Designing a minibinder against a Pseudomonas phage tail assembly chaperone

The chemical problem at this site is one of mixed demands. The target, a phage tail assembly chaperone from Pseudomonas, presents a strand edge, a patch of aromatic rings and helices bearing arginines. A binder must repay backbone groups for the water they lose, cover greasy surface and accommodate positive charge, all with one small fold. Every structure and outcome here is a model's prediction, and none has been checked by experiment.

The target sequence is: MKYLSILEGEVVSVFACPQSPEFWPGIVEVEDNDPRYLAFLNRRLPAGQNDDRVWRDAKLAEMAWLRDRHRDQVEMGIDTTLDAQQYSALMVYIQALRDWPQASEFPQIEHRPAAPEFLVQPGRSA

Our starting binder, of 91 residues, is: QIEKKLREYFRELKVNPPEKYSEEDYFDVFFYDKNDDLLALLGAKQVTAENAKKIAEAQGLEIKKGEKELVLTLDDNGEIISANAYPAYSR

The predicted pose of the binder on its target:
């Protein structure tokens, strides 16, 4: 889950953990794939001198929702949307994304960690 | 703990009722943990440049003209272990 602070209909801050509505305006809890959350990350990412760390952070945010969903499904004892091989590949990708700023090839776009094939199919990244 | 320290940083950074600040007075502040996971992004009218500069200066970082984004990395105890500043809107 993520937490958005909303002022006058606009997202003004985002958080990974719960926040006090007395301190932040319009706190709402949302799913990790919430379009407002993702849009705010993408519009507020640092640019210029660290573009590829910014790309990596946006990708991690997108992947965290898939990981959290799988973990929740396992904990609930229901059928998972990702199979075991897909989930394993997701976790390897997440770790590669976390390590990307420290890789010797960073920040070369052509050497970015590659997403698992099941994540690049049309209609999945909406 | 890291959440307690985050709340202390938020109190230092947050704009008290900003009556007549221009867009140029605001800063975006990113908090990451040591694993480069985003903990918080304080943006759009939440942080003044004055308050961001105070935290940056405490870390030995001089905010340069045109920089609008501050990126802080925290250890497991919530202490700042990295601070960097960047211009905004270059995309």
């Amino acid at each position: 889950m993520k937490y958005l602070s909303i002022l006058e209909g606009e997202v003004v801050s985002v958080f990974a953990c719960p926040q006090s509505p007395e301190f932040w305006p319009g706190i709402v809890e949302v799913e990790d794939n919430d379009p407002r959350y993702l849009a705010f990350l993408n519009r507020r990412l640092p640019a210029g001198q660290n573009d590829d760390r910014v790309w990596r952070d946006a990708k991690l945010a997108e992947m965290a929702w898939l990981r959290d969903r799988h973990r929740d499904q396992v904990e609930m004892g229901i059928d998972t949307t990702l199979d075991a091989q897909q989930y394993s590949a997701l976790m390897v990708y997440i770790q590669a994304l976390r390590d990307w700023p420290q890789a010797s090839e960073f920040p070369q776009i052509e050497h970015r960690p590659a997403a698992p094939e099941f994540l690049v199919q049309p209609g999945r990244s909406a | 703990q890291i959440e307690k320290k985050l709340r202390e940083y938020f109190r230092e950074l947050k704009v008290n009722p900003p009556e007549k600040y221009s867009e140029e007075d605001y800063f975006d502040v990113f908090f990451y943990d040591k694993n480069d996971d985003l903990l918080a992004l304080l943006g759009a009218k939440q942080v003044t440049a004055e308050n961001a500069k105070k935290i940056a200066e405490a870390q030995g970082l001089e905010i340069k003209k045109g920089e609008k984004e501050l990126v802080l990395t925290l250890d497991d105890n919530g202490e700042i272990i990295s601070a960097n500043a960047y211009p905004a809107y270059s995309r």

At the outset, the binder's second strand pairs with the target's backbone at Val12, Val14 and Ala16. Binder Phe10, Lys14 and Leu42 gather around the target's aromatic patch of Phe15, Phe23 and Trp24, while binder Asp28 and Phe30 meet target Arg44. Each design modifies the current lead, our best so far, and is compared with it.

Design 1. Should p.Glu69Ser be adopted, the target is predicted to be held about equally tightly. Binder Glu69, on the third strand, only grazes target Arg44 and Pro46, and serine grazes Pro46 alone. The pose shifts, bringing binder Tyr89 against Pro46. The glutamate's charge apparently contributes little, and we keep the starting binder.

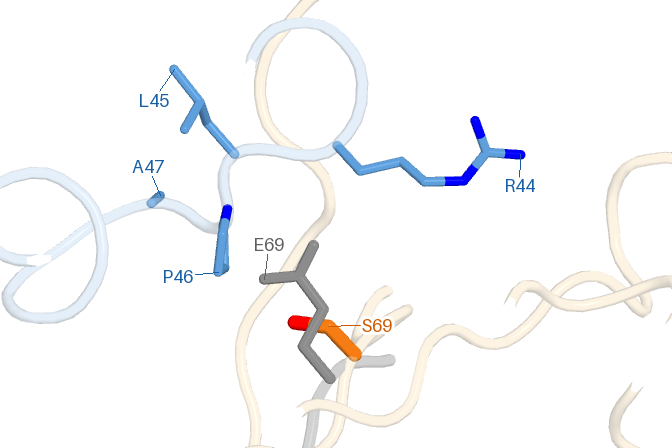
Binder mutation p.Glu69Ser near target Arg44, Leu45, Pro46 and Ala47, with the old side chain gray, the new one orange and target residues blue. In every panel, a dashed line is a polar contact in that particular model; the discussion ignores those that don't recur across predictions.

Design 2. Within the binder, p.Phe10Ile + p.Leu42Phe decreases predicted affinity. Phe10, on the first helix, lies against target Phe15, Phe23 and Trp24, and Leu42, on the second strand, shares Phe15 and Trp24. The variant cannot be placed reliably. Exchanging aromatic and aliphatic shapes may spoil a close fit, though we cannot blame either mutation individually.

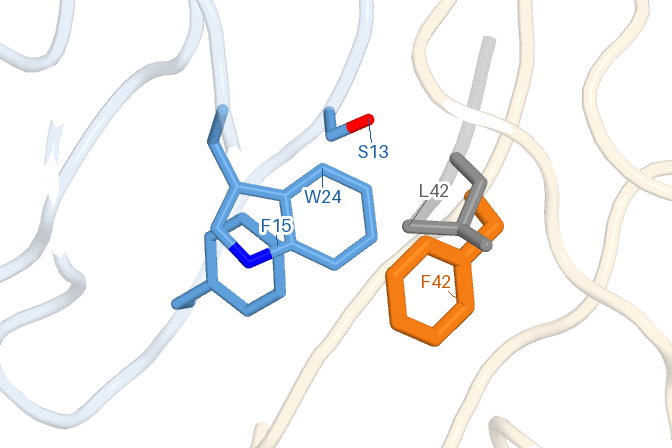
Binder mutation p.Leu42Phe with target Ser13, Phe15 and Trp24.

Design 3. The p.Lys14Asp variant is predicted to bind worse, so we drop it. In the current lead, this loop lysine rests on target Phe23 and Trp24 and hydrogen-bonds to the Phe23 backbone. Aspartate yields no trustworthy pose. Plausibly, a short acid can neither stretch across the rings nor donate that bond.

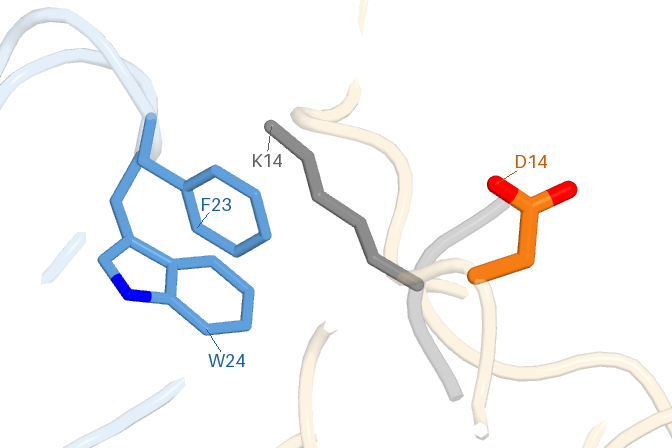
Binder mutation p.Lys14Asp beside target Phe23 and Trp24, with the variant laid onto the earlier pose.

Design 4. As long as p.Lys14Phe is included, the binder is expected to underperform the current lead. Phenylalanine still covers target Phe23 and Trp24, but the hydrogen bond disappears. The pose shifts, and new contacts with target Arg53, Val54 and Arg56 do not compensate. I infer that lysine's polar tip matters as well as its hydrocarbon stem.

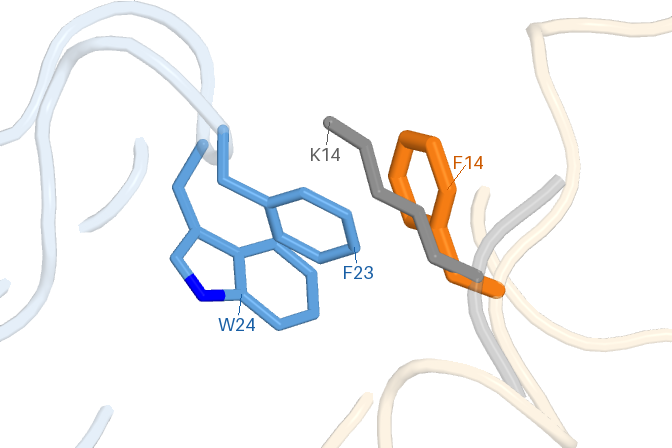
Binder mutation p.Lys14Phe beside target Phe23 and Trp24.

Design 5. Should p.Arg91Leu be adopted, the modelled hold on the target stays about the same. The binder's terminal arginine has no lasting contact, and leucine, in a shifted pose, just brushes target Arg53. So peripheral a touch probably buries little surface, and the current lead stands.

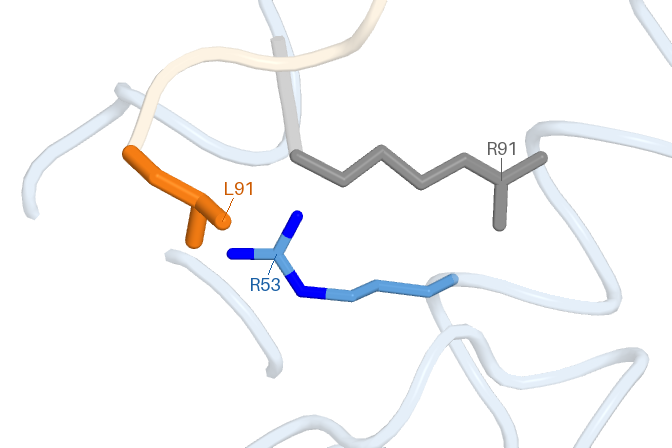
Binder mutation p.Arg91Leu near target Arg53, with the old binder laid onto the new pose.

Design 6. Within the binder, p.Glu69Ser + p.Tyr89Lys increases predicted affinity, and this becomes the current lead. Loop residue Tyr89 has no steady partner, whereas Lys89 hydrogen-bonds to the backbone of target Asn42 and leans on Ala47. Ser69 again only skims Pro46, and the shifted pose lets binder Asp36 hydrogen-bond to target Gln102. Because serine alone is neutral, the lysine's new bond is the likelier cause, although it may need the serine alongside.

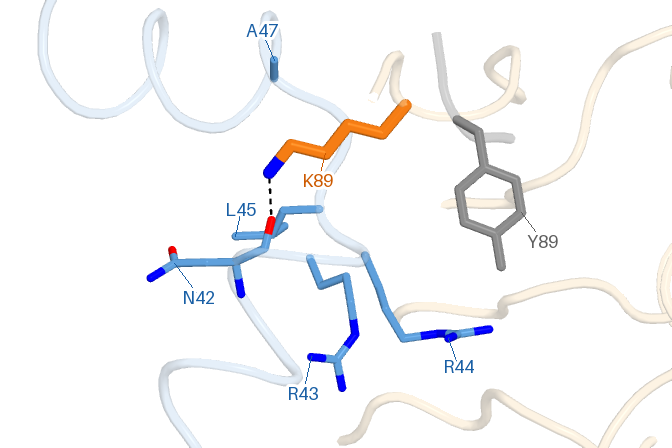
Binder mutation p.Tyr89Lys with target Asn42, Arg43, Arg44, Leu45 and Ala47.

Design 7. The p.Tyr32Asp variant is one to drop, with far worse predicted binding. Tyr32, on the binder's first strand, lies against target Arg53, and with aspartate no dependable pose emerges. An acid beside an arginine sounds attractive, but this arginine seems to prefer a broad ring to rest against.

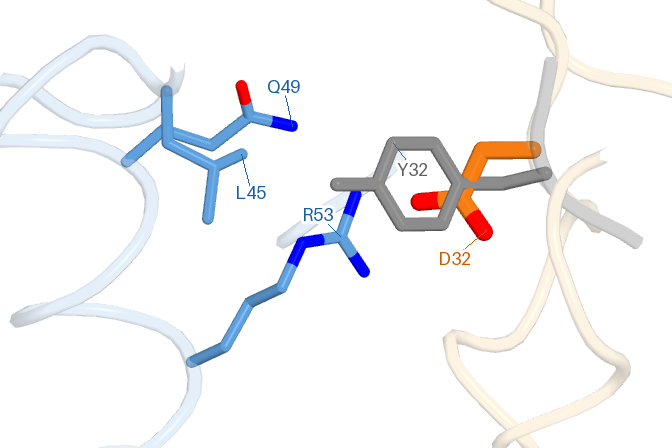
Binder mutation p.Tyr32Asp near target Leu45, Gln49 and Arg53, with the variant laid onto the earlier pose.

Design 8. As long as p.Lys14Tyr + p.Phe30Gly is included, the binder should trail the current lead in predicted affinity. Tyr14 keeps contact with target Phe23 and Trp24 but lacks the hydrogen bond. Gly30, on the first strand, gives up the ring's contact with target Arg44 and Leu45. Elsewhere, binder Tyr86 leaves target Pro46, and binder Gln46 gains a hydrogen bond to target Ser13. Either mutation, or both, could explain the decline.

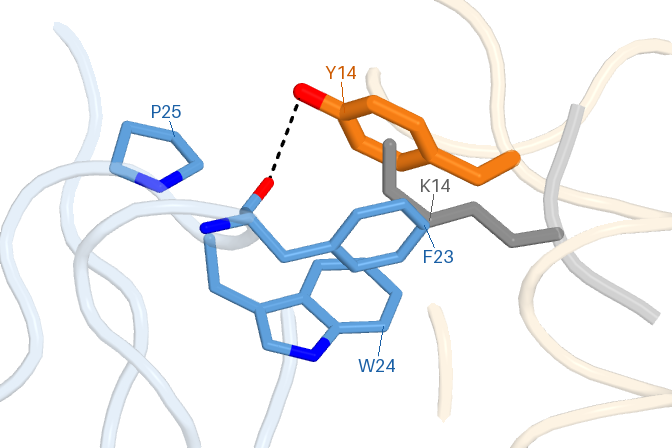
Binder mutation p.Lys14Tyr with target Phe23, Trp24 and Pro25.

Design 9. Should p.Ala40Ile be adopted, the target is predicted to be held far more weakly. Binder Ala40 sits in the pairing strand, its methyl group against target Phe15. With isoleucine, the model finds no convincing arrangement. There is probably too little room for a branched side chain where the two backbones must stay close.

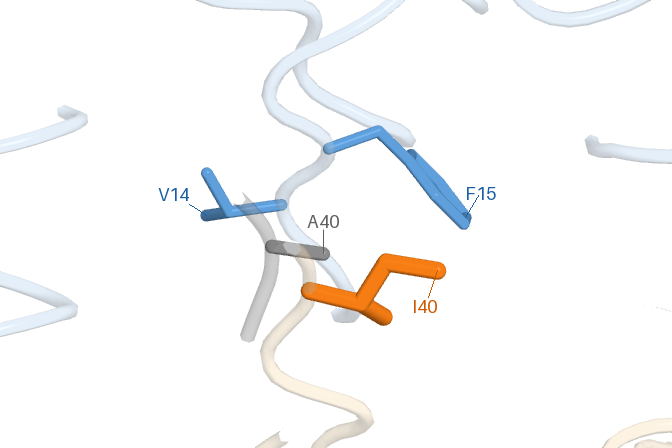
Binder mutation p.Ala40Ile beside target Val14 and Phe15.

Design 10. Within the binder, p.Leu41Thr lowers computed affinity. This second-strand leucine pairs its backbone with target Val14 and nestles against the target's Phe40, Leu41 and Arg44. Threonine preserves the pairing but, of those three, reaches only Phe40, and binder Gly43 loses its hydrogen bond to target Ser13. A shorter, more polar side chain seems to leave this spot underfilled.

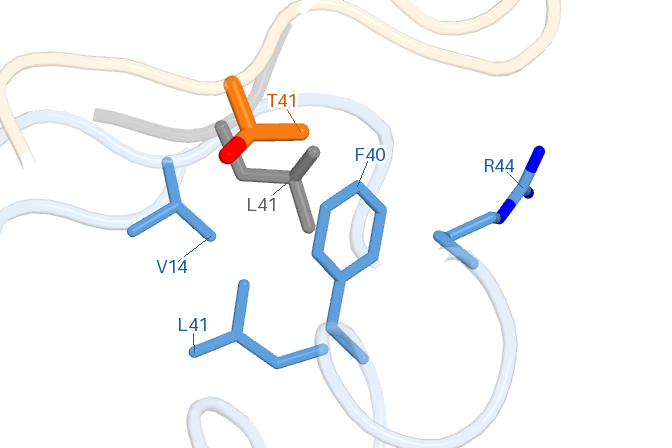
Binder mutation p.Leu41Thr with the target's Val14, Phe40, Leu41 and Arg44.

Design 11. The p.Arg11Lys variant brings no real gain or loss in predicted binding. On the binder's first helix, arginine makes glancing contact with target Phe23, and lysine settles against it more fully. The two long, positive side chains appear interchangeable, so we keep the current lead.

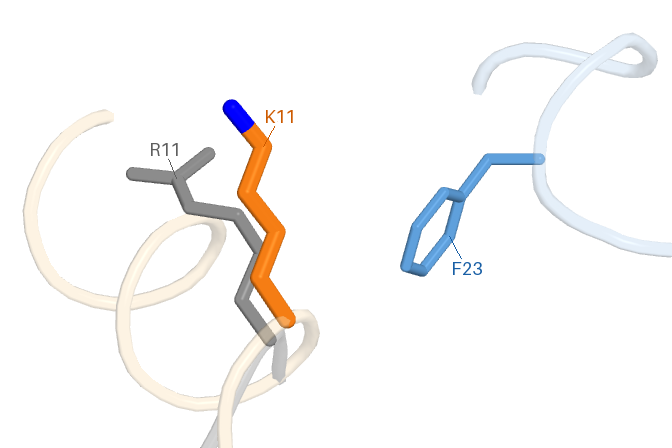
Binder mutation p.Arg11Lys beside target Phe23.

Design 12. As long as p.Ser69Asp is included, the binder is expected to track the current lead closely. Aspartate adds a faint contact with target Arg44 to serine's faint contact with Pro46, without forming a salt bridge. Charge at this fringe position again seems unimportant, and serine stays.

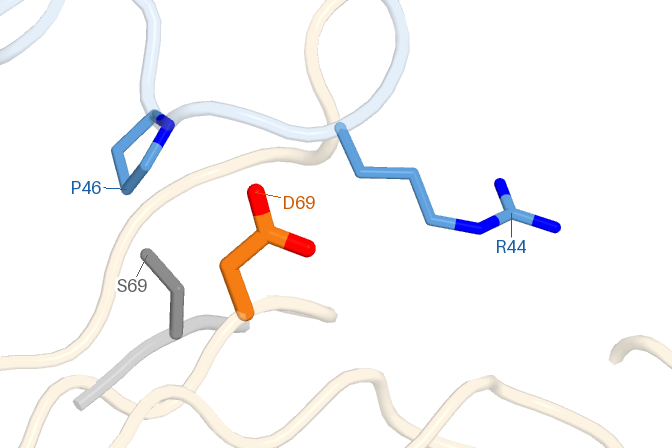
Binder mutation p.Ser69Asp near target Arg44 and Pro46.

Design 13. Should p.Asn84Gln be adopted, the target is predicted to be held more tightly, so we carry it forward. Asn84, on the binder's fourth strand, makes no persistent contact, but glutamine hydrogen-bonds to the backbone of target Gln102 and Ala103. The backbone of binder Lys34 also bonds to Gln102, while binder Asp36 lets go of it and binder Asp28 eases off target Arg44. An extra methylene apparently brings the same amide within reach.

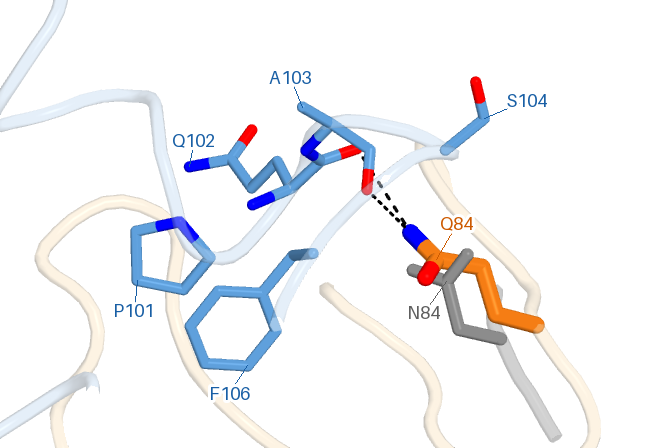
Binder mutation p.Asn84Gln with target Pro101, Gln102, Ala103, Ser104 and Phe106.

Design 14. Within the binder, p.Asp36Glu + p.Leu42Ser sharply decreases predicted affinity. Loop residue Asp36 forms salt bridges with target Arg53 and Arg56; glutamate keeps the first but holds Arg56 through a backbone hydrogen bond instead. Ser42 trades leucine's contact with target Phe15 and Trp24 for a hydrogen bond to Ser13. The pose shifts and contacts with target Leu45 and Gln102 are lost, though others form. Uncovered rings and a broken ion pair are both plausible costs, and we cannot separate them.

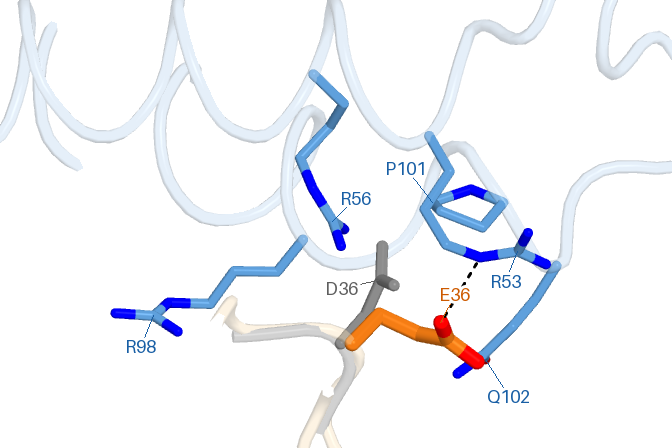
Binder mutation p.Asp36Glu with target Arg53, Arg56, Arg98, Pro101 and Gln102, with the old binder laid onto the new pose.

Design 15. The p.Phe30Gln variant is predicted to bind far worse, and we drop it. Binder Phe30 spans target Arg44, Leu45 and Pro46, whereas glutamine scarcely reaches Leu45. Binder Gln84 and Tyr86 also lose hydrogen bonds to the backbone of target Ala103 and Phe106, respectively. The ring's broad nonpolar face may therefore steady the neighboring interface too.

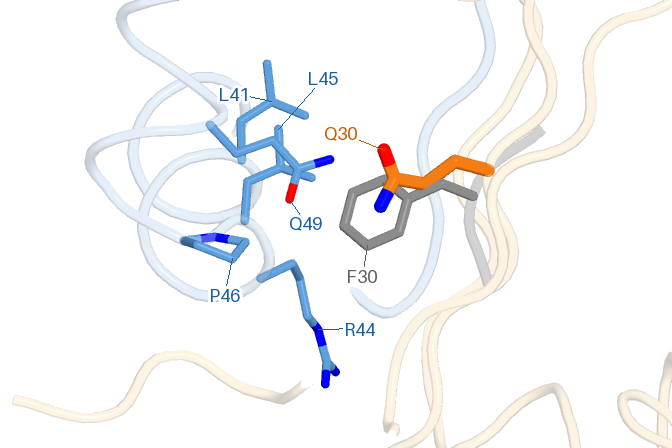
Binder mutation p.Phe30Gln with target Leu41, Arg44, Leu45, Pro46 and Gln49.

Design 16. As long as p.Phe10Trp is included, the binder is expected to fall far behind the current lead. Tryptophan retains phenylalanine's contacts with target Phe15 and Trp24 and adds Gln19, so the local contacts do not explain the loss. Farther off, contacts around target Arg53 and Gln102 rearrange, some lost and some gained. Perhaps the larger ring subtly unseats the binder.

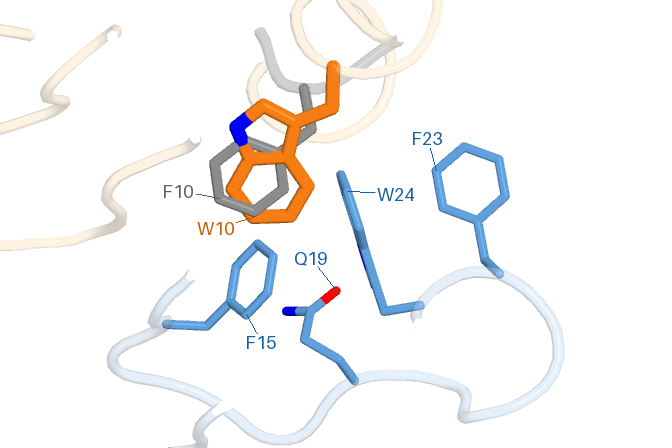
Binder mutation p.Phe10Trp with target Phe15, Gln19, Phe23 and Trp24.

Design 17. Should p.Asp36Ser be adopted, the modelled grip on the target weakens. Serine stays against target Pro101 and offers Arg56 a backbone hydrogen bond, but the salt bridges to Arg53 and Arg56 are gone. Binder Thr73 and Gln84 also lose their contacts around target Gln102. This suggests that a well-placed negative charge anchors the loop.

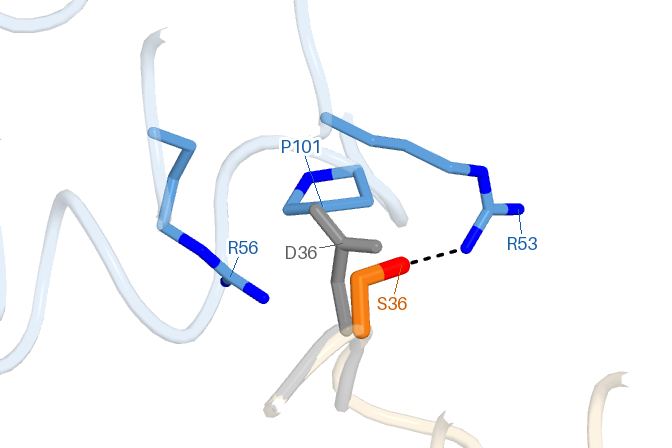
Binder mutation p.Asp36Ser near target Arg53, Arg56 and Pro101, with the old binder laid onto the new pose.

Design 18. Within the binder, p.Lys68Arg increases predicted affinity, and we keep it. Neither lysine nor arginine at this third-strand position touches the target consistently, so the contacts offer no explanation for the gain.

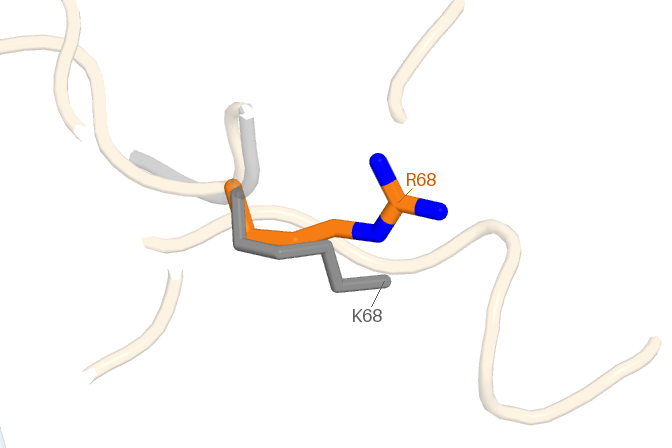
Binder mutation p.Lys68Arg, with no target residue close enough to be drawn.

That last design is our best overall. It carries p.Lys68Arg + p.Glu69Ser + p.Asn84Gln + p.Tyr89Lys, has a confidently modelled interface and is predicted to bind far better than the starting binder.

Its sequence is: QIEKKLREYFRELKVNPPEKYSEEDYFDVFFYDKNDDLLALLGAKQVTAENAKKIAEAQGLEIKKGERSLVLTLDDNGEIISAQAYPAKSR

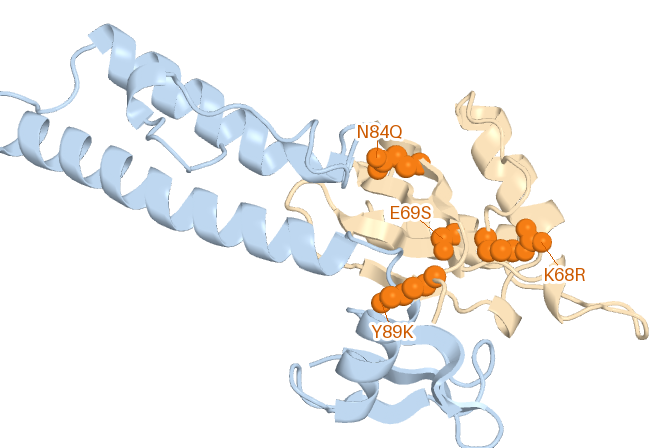
The whole final complex, with the target pale blue, the binder pale orange and side chains that differ from the start as orange spheres.

So what does this target want? The predictions favor a binder strand paired with the target's edge, with a small side chain at binder position 40 and a larger hydrophobic one, leucine, at 41. Over the target's aromatic patch, they favor binder Phe10 and Lys14, the latter combining a greasy stem with a hydrogen-bond donor. Binder Leu42 appears to belong there too, though it is only ever changed alongside another residue. Near the target's arginines, they favor rings at binder positions 30 and 32, and aspartate at 36 to pair with target Arg53 and Arg56.

At the rim, the predictions favor polar side chains long enough to reach the target's backbone. In the final model, binder Lys89 bonds to target Asn42, and binder Gln84 to target Pro101, a change from its earlier partners in the same stretch. Binder positions 11, 69 and 91 tolerate the substitutions tried, and arginine is preferred at 68 for reasons unknown. The predictions argue against extra bulk at binder positions 10 and 40, an acid or a ring at 14, removing the charge at 36, and polar replacements at 30, 32 and 41.